Fitting a Minibinder to Ribonuclease VapC

The surface of interest on bacterial ribonuclease VapC is built mainly from helices, with adjoining strand and loop residues, and mixes hydrophobic side chains with polar and charged ones. A 63-residue minibinder is varied against it. All structures and outcomes here are computed, and none has been confirmed by experiment.

Target sequence: MKKIALDTNVAIALLNGNSEIVTIIQSFDSIYLPITVCGELLYGAKNSAKSKTNLEFYRNFINACAILDTNAIVADEYSDIRLELKSKGNPIPENDIWIAALCRAYGIPLYTLDRHFANISNLNIFSLI

Starting binder: MSEYALGGGRMRTLKAVQELKNQKPELSDEEWLEVERQALRILDRAKSEEEFKAALKEQMAKQ

Predicted structure:
């Protein structure tokens, strides 16, 4: 069973019907969303011009995914990643640290187009090539 | 919710609706939302993939 976690930008592109991302996602059996990605998706839908319609689309998508939620183990991963990034001088947005911590703690590959995640040790980043 | 739906049927249903949208993109977002609602209701009642596909095909013929 193939599992993949999405960052916010990939999830938005999928929800917008980006054909390349739609095709790639067809090959995975289980789609995972870090809880922080869920929060960003819902905020974006609520802040959109067609918020009622977008919110229903986004909630249906989130309900079809498995959610990676925080706990003490994830918090420990977060602290290790934050220290690593500080030592390397490679700051990334706070939510991206949580996304990485969630994916690393649960052992699920992250599908992201953001190169900043490559600076995080022991994070499995999904690549077609 | 049926056992078929619990076995990842929601994601399969959303993928199927997205494939239809990619093939026939003439409907509005609101019309596609109604298609998605109907597909999810069919999924909740279906006990098998075959039952789901048959019901969805019948519903799409009404479009």
């Amino acid at each position: 069973m193939k599992k993949i976690a999405l960052d916010t930008n990939v999830a938005i592109a999928l929800l917008n019907g980006n054909s390349e991302i739609v095709t790639i996602i067809q090959s995975f059996d289980s789609i995972y969303l870090p809880i922080t990605v869920c929060g960003e998706l819902l905020y974006g839908a609520k802040n959109s011009a067609k918020s009622k319609t977008n919110l229903e689309f986004y909630r249906n998508f989130i309900n079809a995914c498995a959610i990676l939620d925080t706990n003490a183990i994830v918090a420990d991963e977060y602290s290790d990643i934050r220290l690593e990034l500080k030592s390397k001088g490679n700051p990334i947005p706070e939510n991206d640290i949580w996304i990485a911590a969630l994916c690393r703690a649960y052992g699920i590959p992250l599908y992201t187009l953001d190169r900043h995640f490559a600076n995080i040790s022991n994070l499995n980043i999904f690549s077609l090539i | 919710m049926s056992e078929y739906a619990l076995g990842g049927g929601r994601m399969r249903t959303l993928k199927a609706v997205q494939e239809l949208k990619n093939q026939k993109p003439e409907l509005s977002d609101e019309e596609w939302l109604e298609v998605e609602r109907q597909a999810l209701r069919i999924l909740d009642r279906a006990k098998s993939e075959e039952e789901f596909k048959a019901a969805l095909k019948e519903q799409m013929a009404k479009q």

Each mutant is made from the parent, meaning the best design so far, and compared with it. Replacements are always in the binder.

Problem: Is Met11Ile expected to increase the affinity of the binder for the target?

Solution: No; a decrease is expected. A flexible side chain in the first helix becomes a β-branched one, which generally suits helices less well. Neither the starting design nor this mutant can be placed reliably on the target, so contacts cannot explain the loss. Met11 stays.

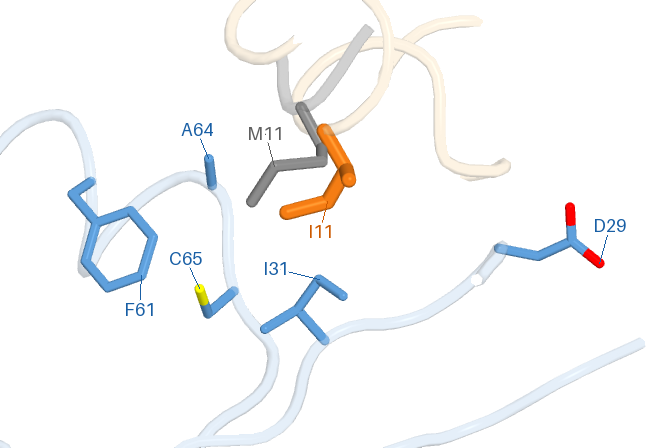
Met11Ile near target Ile31, Phe61 and Ala64, with the old side chain in gray, the new one in orange and target residues in blue. Dashes in these pictures mark polar contacts in a single prediction; the text follows the consensus of the predictions, so the two can differ.

Problem: Is Glu36Asn a gain-of-affinity replacement?

Solution: No, it reduces predicted affinity. This position in the second helix loses its negative charge and some reach. The binder's placement remains uncertain, so no particular interaction can be blamed, and the parent is kept.

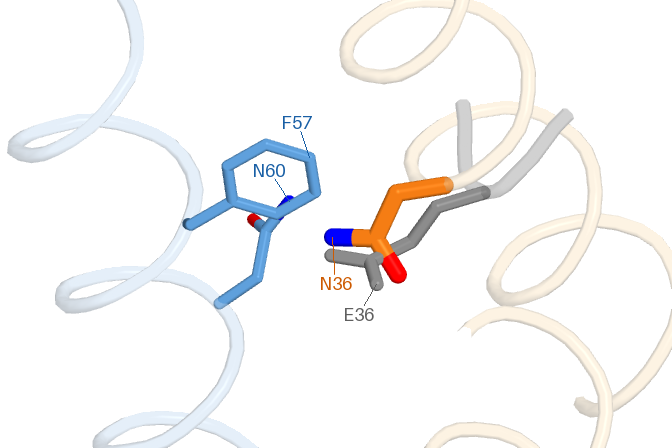
Glu36Asn, shown with target Phe57 and Asn60.

Problem: Is there any binding penalty from Glu36Gln?

Solution: Yes, a penalty is predicted. Glutamine keeps the length of glutamate but removes its charge. Since both amides fare worse, the charge may matter here, although there is no dependable structure to support that inference. Glu36 stays.

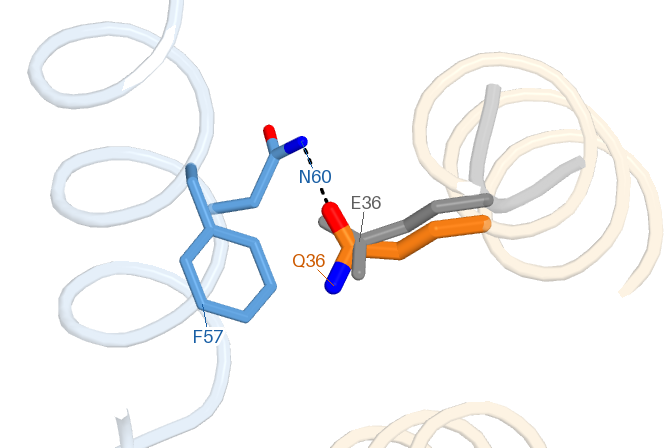
Glu36Gln, shown with target Phe57 and Asn60.

Problem: In which direction does Leu14Ile/Lys15Tyr/Gln18His push binding?

Solution: Downward, by prediction. The first helix gains a β-branched residue and two aromatic rings while losing a positive charge. The effects cannot be separated, the binding geometry is unresolved, and none of the replacements is kept.

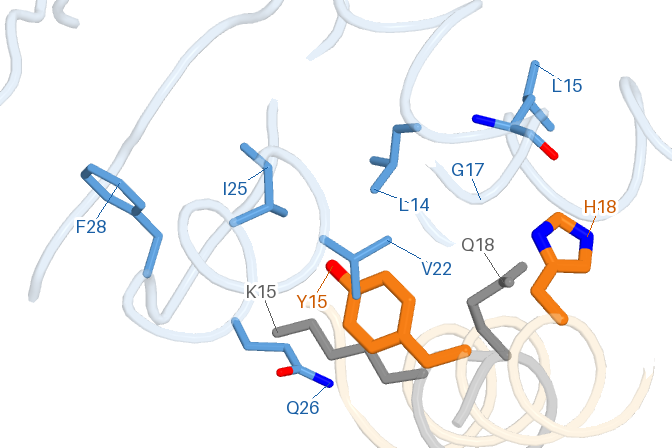
Lys15Tyr and Gln18His, with target residues including Gly17, Val22, Ile25 and Gln26.

Problem: Can Leu40Tyr be regarded as beneficial for engagement of the target?

Solution: No, it is computed to be inconsequential. A larger, aromatic side chain in the second helix still leaves the binder without a settled position on VapC. The parent keeps Leu40.

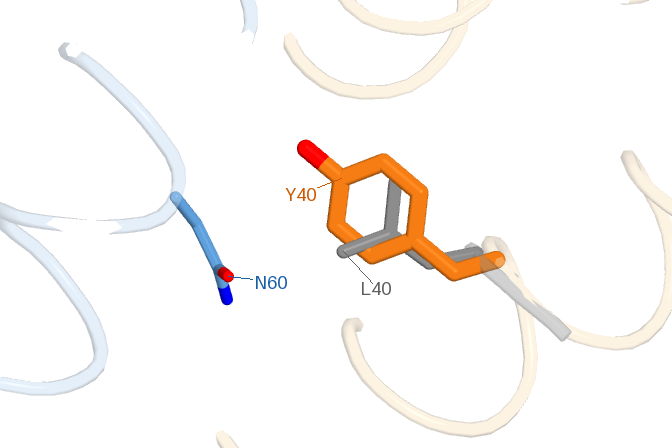
Leu40Tyr, shown with target Asn60.

Problem: Is Met11Leu/Lys15Glu/Asn22Asp expected to increase affinity?

Solution: No; a decrease is expected. Position 11 stays hydrophobic while the first helix becomes markedly more negative. Without a trustworthy complex, it is unclear whether shape or charge is responsible. The mutant is set aside.

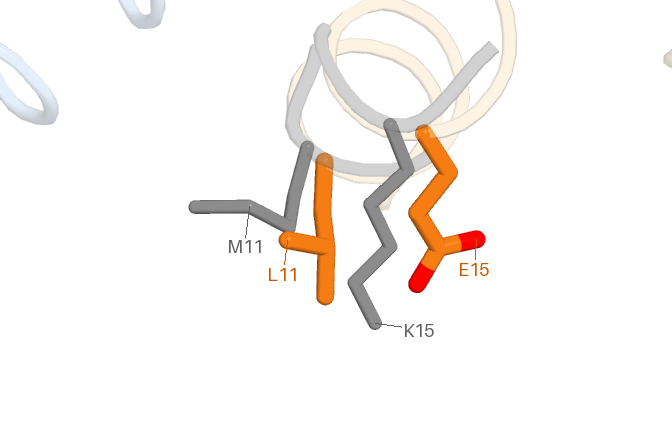
Met11Leu and Lys15Glu, with the parent overlaid on the mutant's pose and no target residue near enough to draw.

Problem: Is Lys15Ser/Asp29Ser/Leu40Ile a gain-of-affinity combination?

Solution: No, modelled affinity falls. Each helix trades a charged residue for serine, and the second also gains an isoleucine. Weaker helices are one possible cause, but there are no reliable contacts to examine. The parent stands.

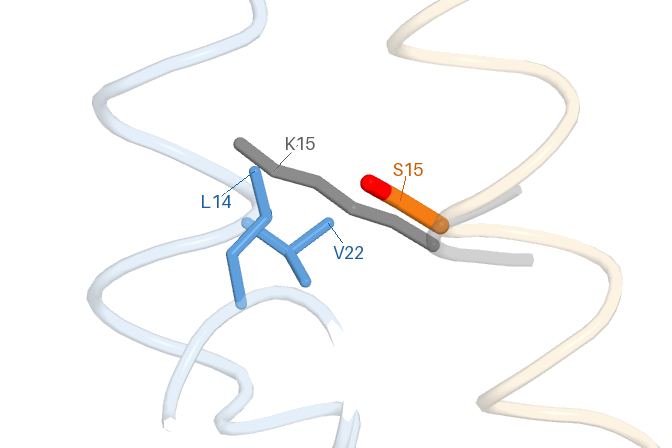
Lys15Ser near target Leu14 and Val22, with the parent overlaid on the mutant's pose.

Problem: Is there any binding penalty from Met11Phe/Gln18Ser/Arg37His?

Solution: Yes, a penalty is computed. In the first helix, position 11 gains a rigid ring and position 18 shortens. In the second, a long cation gives way to a mostly neutral ring. The docking is too uncertain to single out a cause, and all three are dropped.

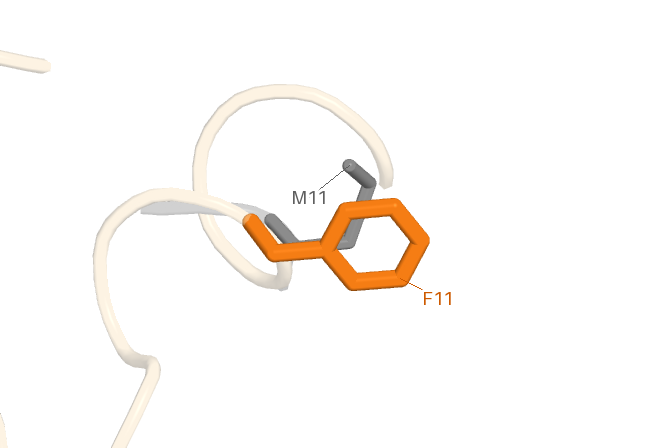
Met11Phe, with the parent overlaid on the mutant's pose and no target residue within drawing range.

Problem: In which direction does Arg37Tyr push binding?

Solution: Predicted binding moves downward. Here position 37 changes alone, which suggests that the charge or reach of arginine is useful, though neither design docks clearly enough to identify a partner. Arg37 stays.

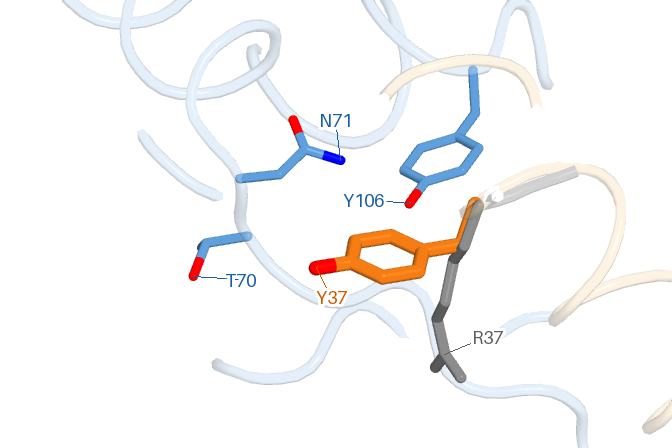
Arg37Tyr near target Thr70, Asn71 and Tyr106, with the parent overlaid on the mutant's pose.

Problem: Can Gly7Arg be regarded as beneficial for engagement of the target?

Solution: Yes, the predicted benefit is large. The binder now takes a well-defined position, with Arg7 in its first helix lying against target Ala64, Cys65 and Ala66. Glycine has no side chain to offer this patch and tends to loosen helices, so the gain plausibly comes from added packing, a steadier helix, or both. This mutant becomes the parent.

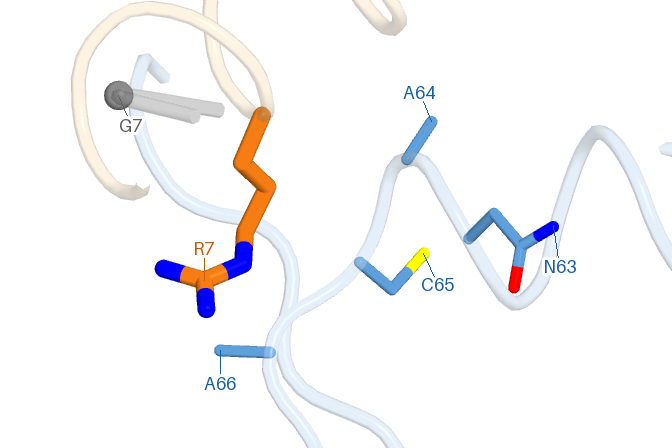
Gly7Arg near target Asn63, Ala64, Cys65 and Ala66, with the previous binder overlaid on the new pose.

Problem: Is Tyr4Glu expected to increase affinity?

Solution: No; essentially no change is expected. Tyr4, early in the binder's first helix, only grazes target Met1 and Ser30, and glutamate makes no lasting contact. So marginal an interaction apparently costs little to lose. The parent is unchanged.

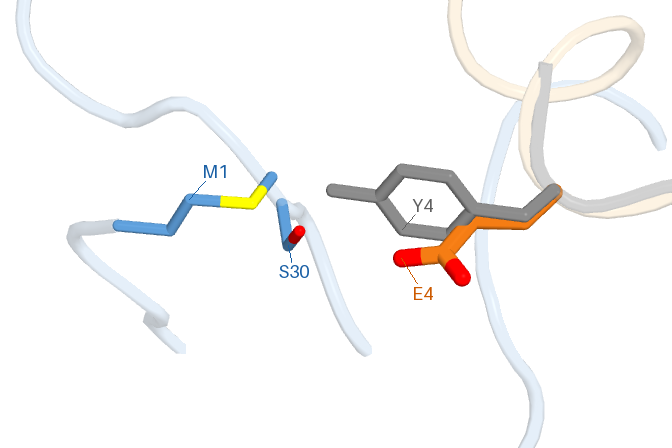
Tyr4Glu, shown with target Met1 and Ser30.

Problem: Is Tyr4Glu/Gly8Arg/Lys15Leu a gain-of-affinity combination?

Solution: Yes, predicted affinity improves. All three sit in the first helix. Position 4 again loses its faint contacts, while Arg8 reaches target Asp29, where glycine had no stable partner. Binder Lys15 had hydrogen-bonded to the backbone of target Ile25 and Phe28 and rested against Ile25 and Gln26. Leucine gives up those bonds and settles against target Val22 and Gln26.

Nearby, binder Gln18 shifts from target Val22 to Gly17, binder Asn22 hydrogen-bonds to the backbone of that glycine, and binder Leu14 meets target Asn60. Since Tyr4Glu alone is neutral, the gain probably comes from a cation near an acidic residue, a leucine beside a hydrophobic valine, or both. All three replacements are carried forward.

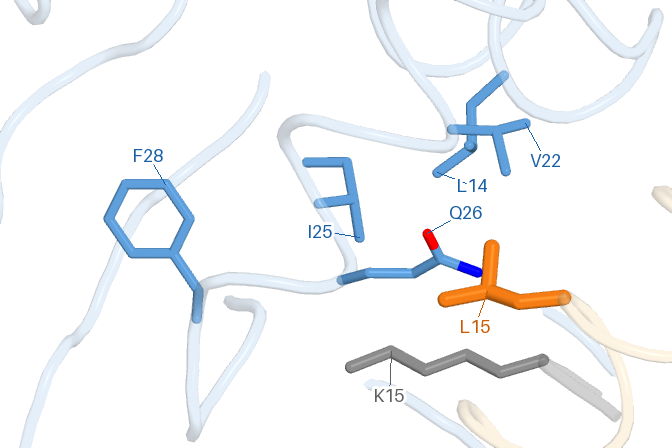
Lys15Leu, with target residues including Val22, Ile25, Gln26 and Phe28.

Problem: Is there any binding penalty from Arg8Val/Arg10His/Asp29Leu?

Solution: Yes, a large penalty is predicted. In the first helix, Val8 scarcely reaches target Asp29, which arginine had contacted. His10 stays against target Asn63 and Ala64 but lacks the hydrogen bond that Arg10 made to the Asn63 backbone. In the second helix, the binder's own Asp29 had formed a salt bridge with target Lys50, whereas leucine simply lies against Lys50, Thr53 and Phe57.

Binder Leu40 also loses touch with target Asn60. In return, binder Glu30 pairs with target Lys50, and binder Gln18 hydrogen-bonds to the backbone of target Leu15 and Gly17. The lost polar interactions may outweigh these gains, but no single replacement can be blamed. The parent is retained.

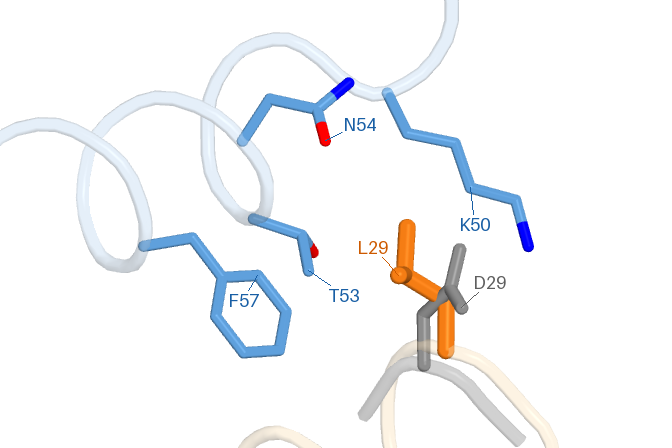
Binder Asp29Leu, shown with target Lys50, Thr53, Asn54 and Phe57.

Problem: In which direction does Trp32Leu push binding?

Solution: Upward, according to the prediction. Both side chains only brush target Phe57 from the second helix, so direct contact does not explain the gain. Elsewhere, binder Asp29 comes against target Phe57, binder Glu36 comes against target Asn60, and binder Gln18 hydrogen-bonds to the backbone of target Leu15.

Meanwhile, binder Leu14 leaves target Asn60, and binder Glu19 and Asn22 lose their hydrogen bonds to target Gln26 and Gly17, respectively. Removing the bulky ring may let the second helix seat more closely. This mutant becomes the parent.

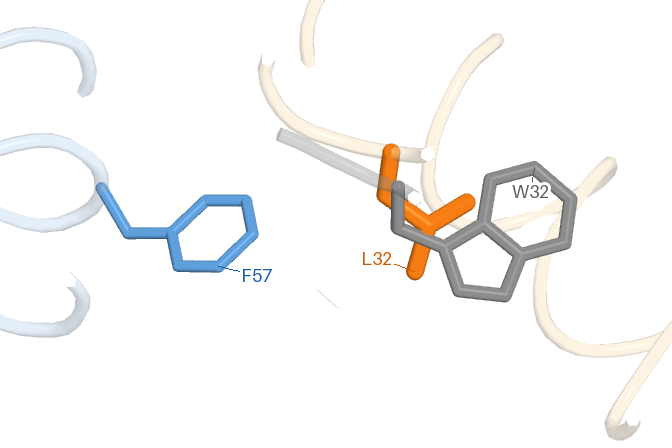
Trp32Leu, shown with target Phe57.

Problem: Can Arg7Leu be regarded as beneficial for engagement of the target?

Solution: No, it makes little difference to modelled binding. Leucine covers target Ala64, Cys65 and Ala66 just as arginine does. This suggests that position 7 needs a helix-friendly side chain with some hydrocarbon bulk, and that positive charge is dispensable. Arg7 stays.

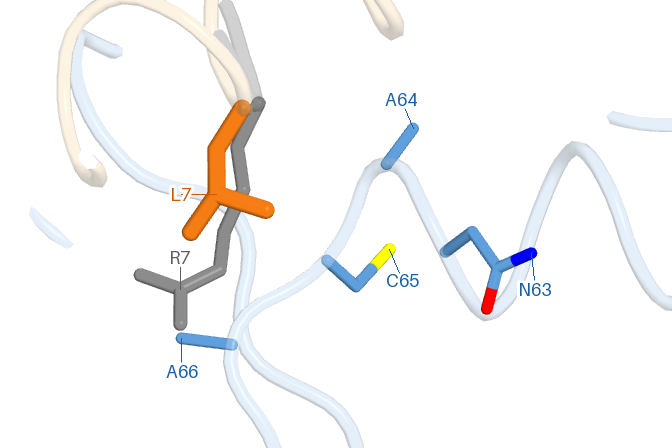
Arg7Leu, shown with target Asn63, Ala64, Cys65 and Ala66.

Problem: Is Glu4Asp expected to increase affinity?

Solution: No; affinity is expected to stay about the same. The shorter acid loses a glancing contact with target Met1, and binder Arg7 slips off target Cys65. Neither loss appears to matter much, and the parent keeps Glu4.

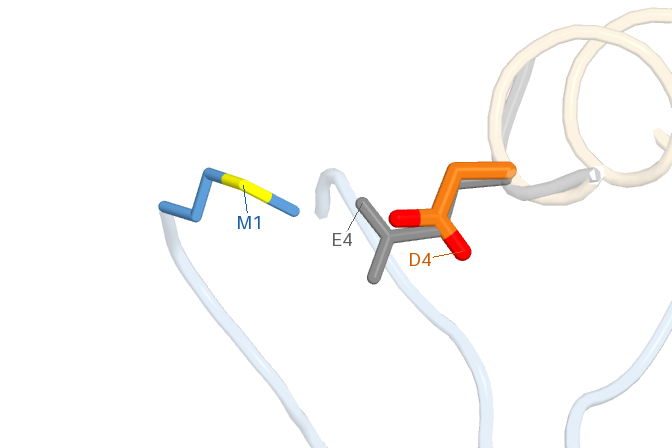
Glu4Asp, shown with target Met1.

The best design of the series is Tyr4Glu/Gly7Arg/Gly8Arg/Lys15Leu/Trp32Leu. It has a confidently modelled interface and is predicted to bind far better than the starting design.

Its sequence is: MSEEALRRGRMRTLLAVQELKNQKPELSDEELLEVERQALRILDRAKSEEEFKAALKEQMAKQ

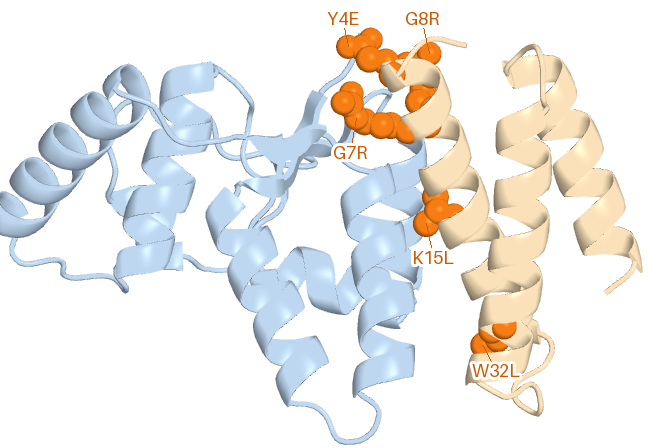
The whole final complex, with the target in pale blue, the binder in pale orange and side chains that differ from the start as orange spheres.

Against this face of VapC, the predictions favor two helices that combine hydrophobic packing with well-placed polar groups. On the binder's first helix, position 7 wants a substantial side chain, arginine or leucine, over target Ala64, Cys65 and Ala66. Binder Met11 fits against target Ile31, Phe61 and Ala64, binder Leu14 against Phe61, and binder Leu15 against Val22 and Gln26. Binder Arg10 and Gln18 add hydrogen bonds to the target backbone at Asn63 and Leu15. Binder Arg8 and Leu15 are supported only as part of a combination, and Arg8 is not among the final design's main contacts.

On the second helix, the predictions favor binder Asp29 against target Thr53 and Phe57, and a hydrophobic Leu33 over target Thr53, Glu56 and Phe57. Binder Glu36 hydrogen-bonds to target Asn60, and binder Arg37 forms a salt bridge with target Glu56. Leucine is preferred to tryptophan at binder position 32, while position 4 in the first helix is tolerant.

The predictions argue against glycine at binder position 7 and against making Arg8Val/Arg10His/Asp29Leu together. They also disfavor isoleucine at 11, an amide at 36 and tyrosine at 37, although those comparisons come from designs whose placement on the target is uncertain.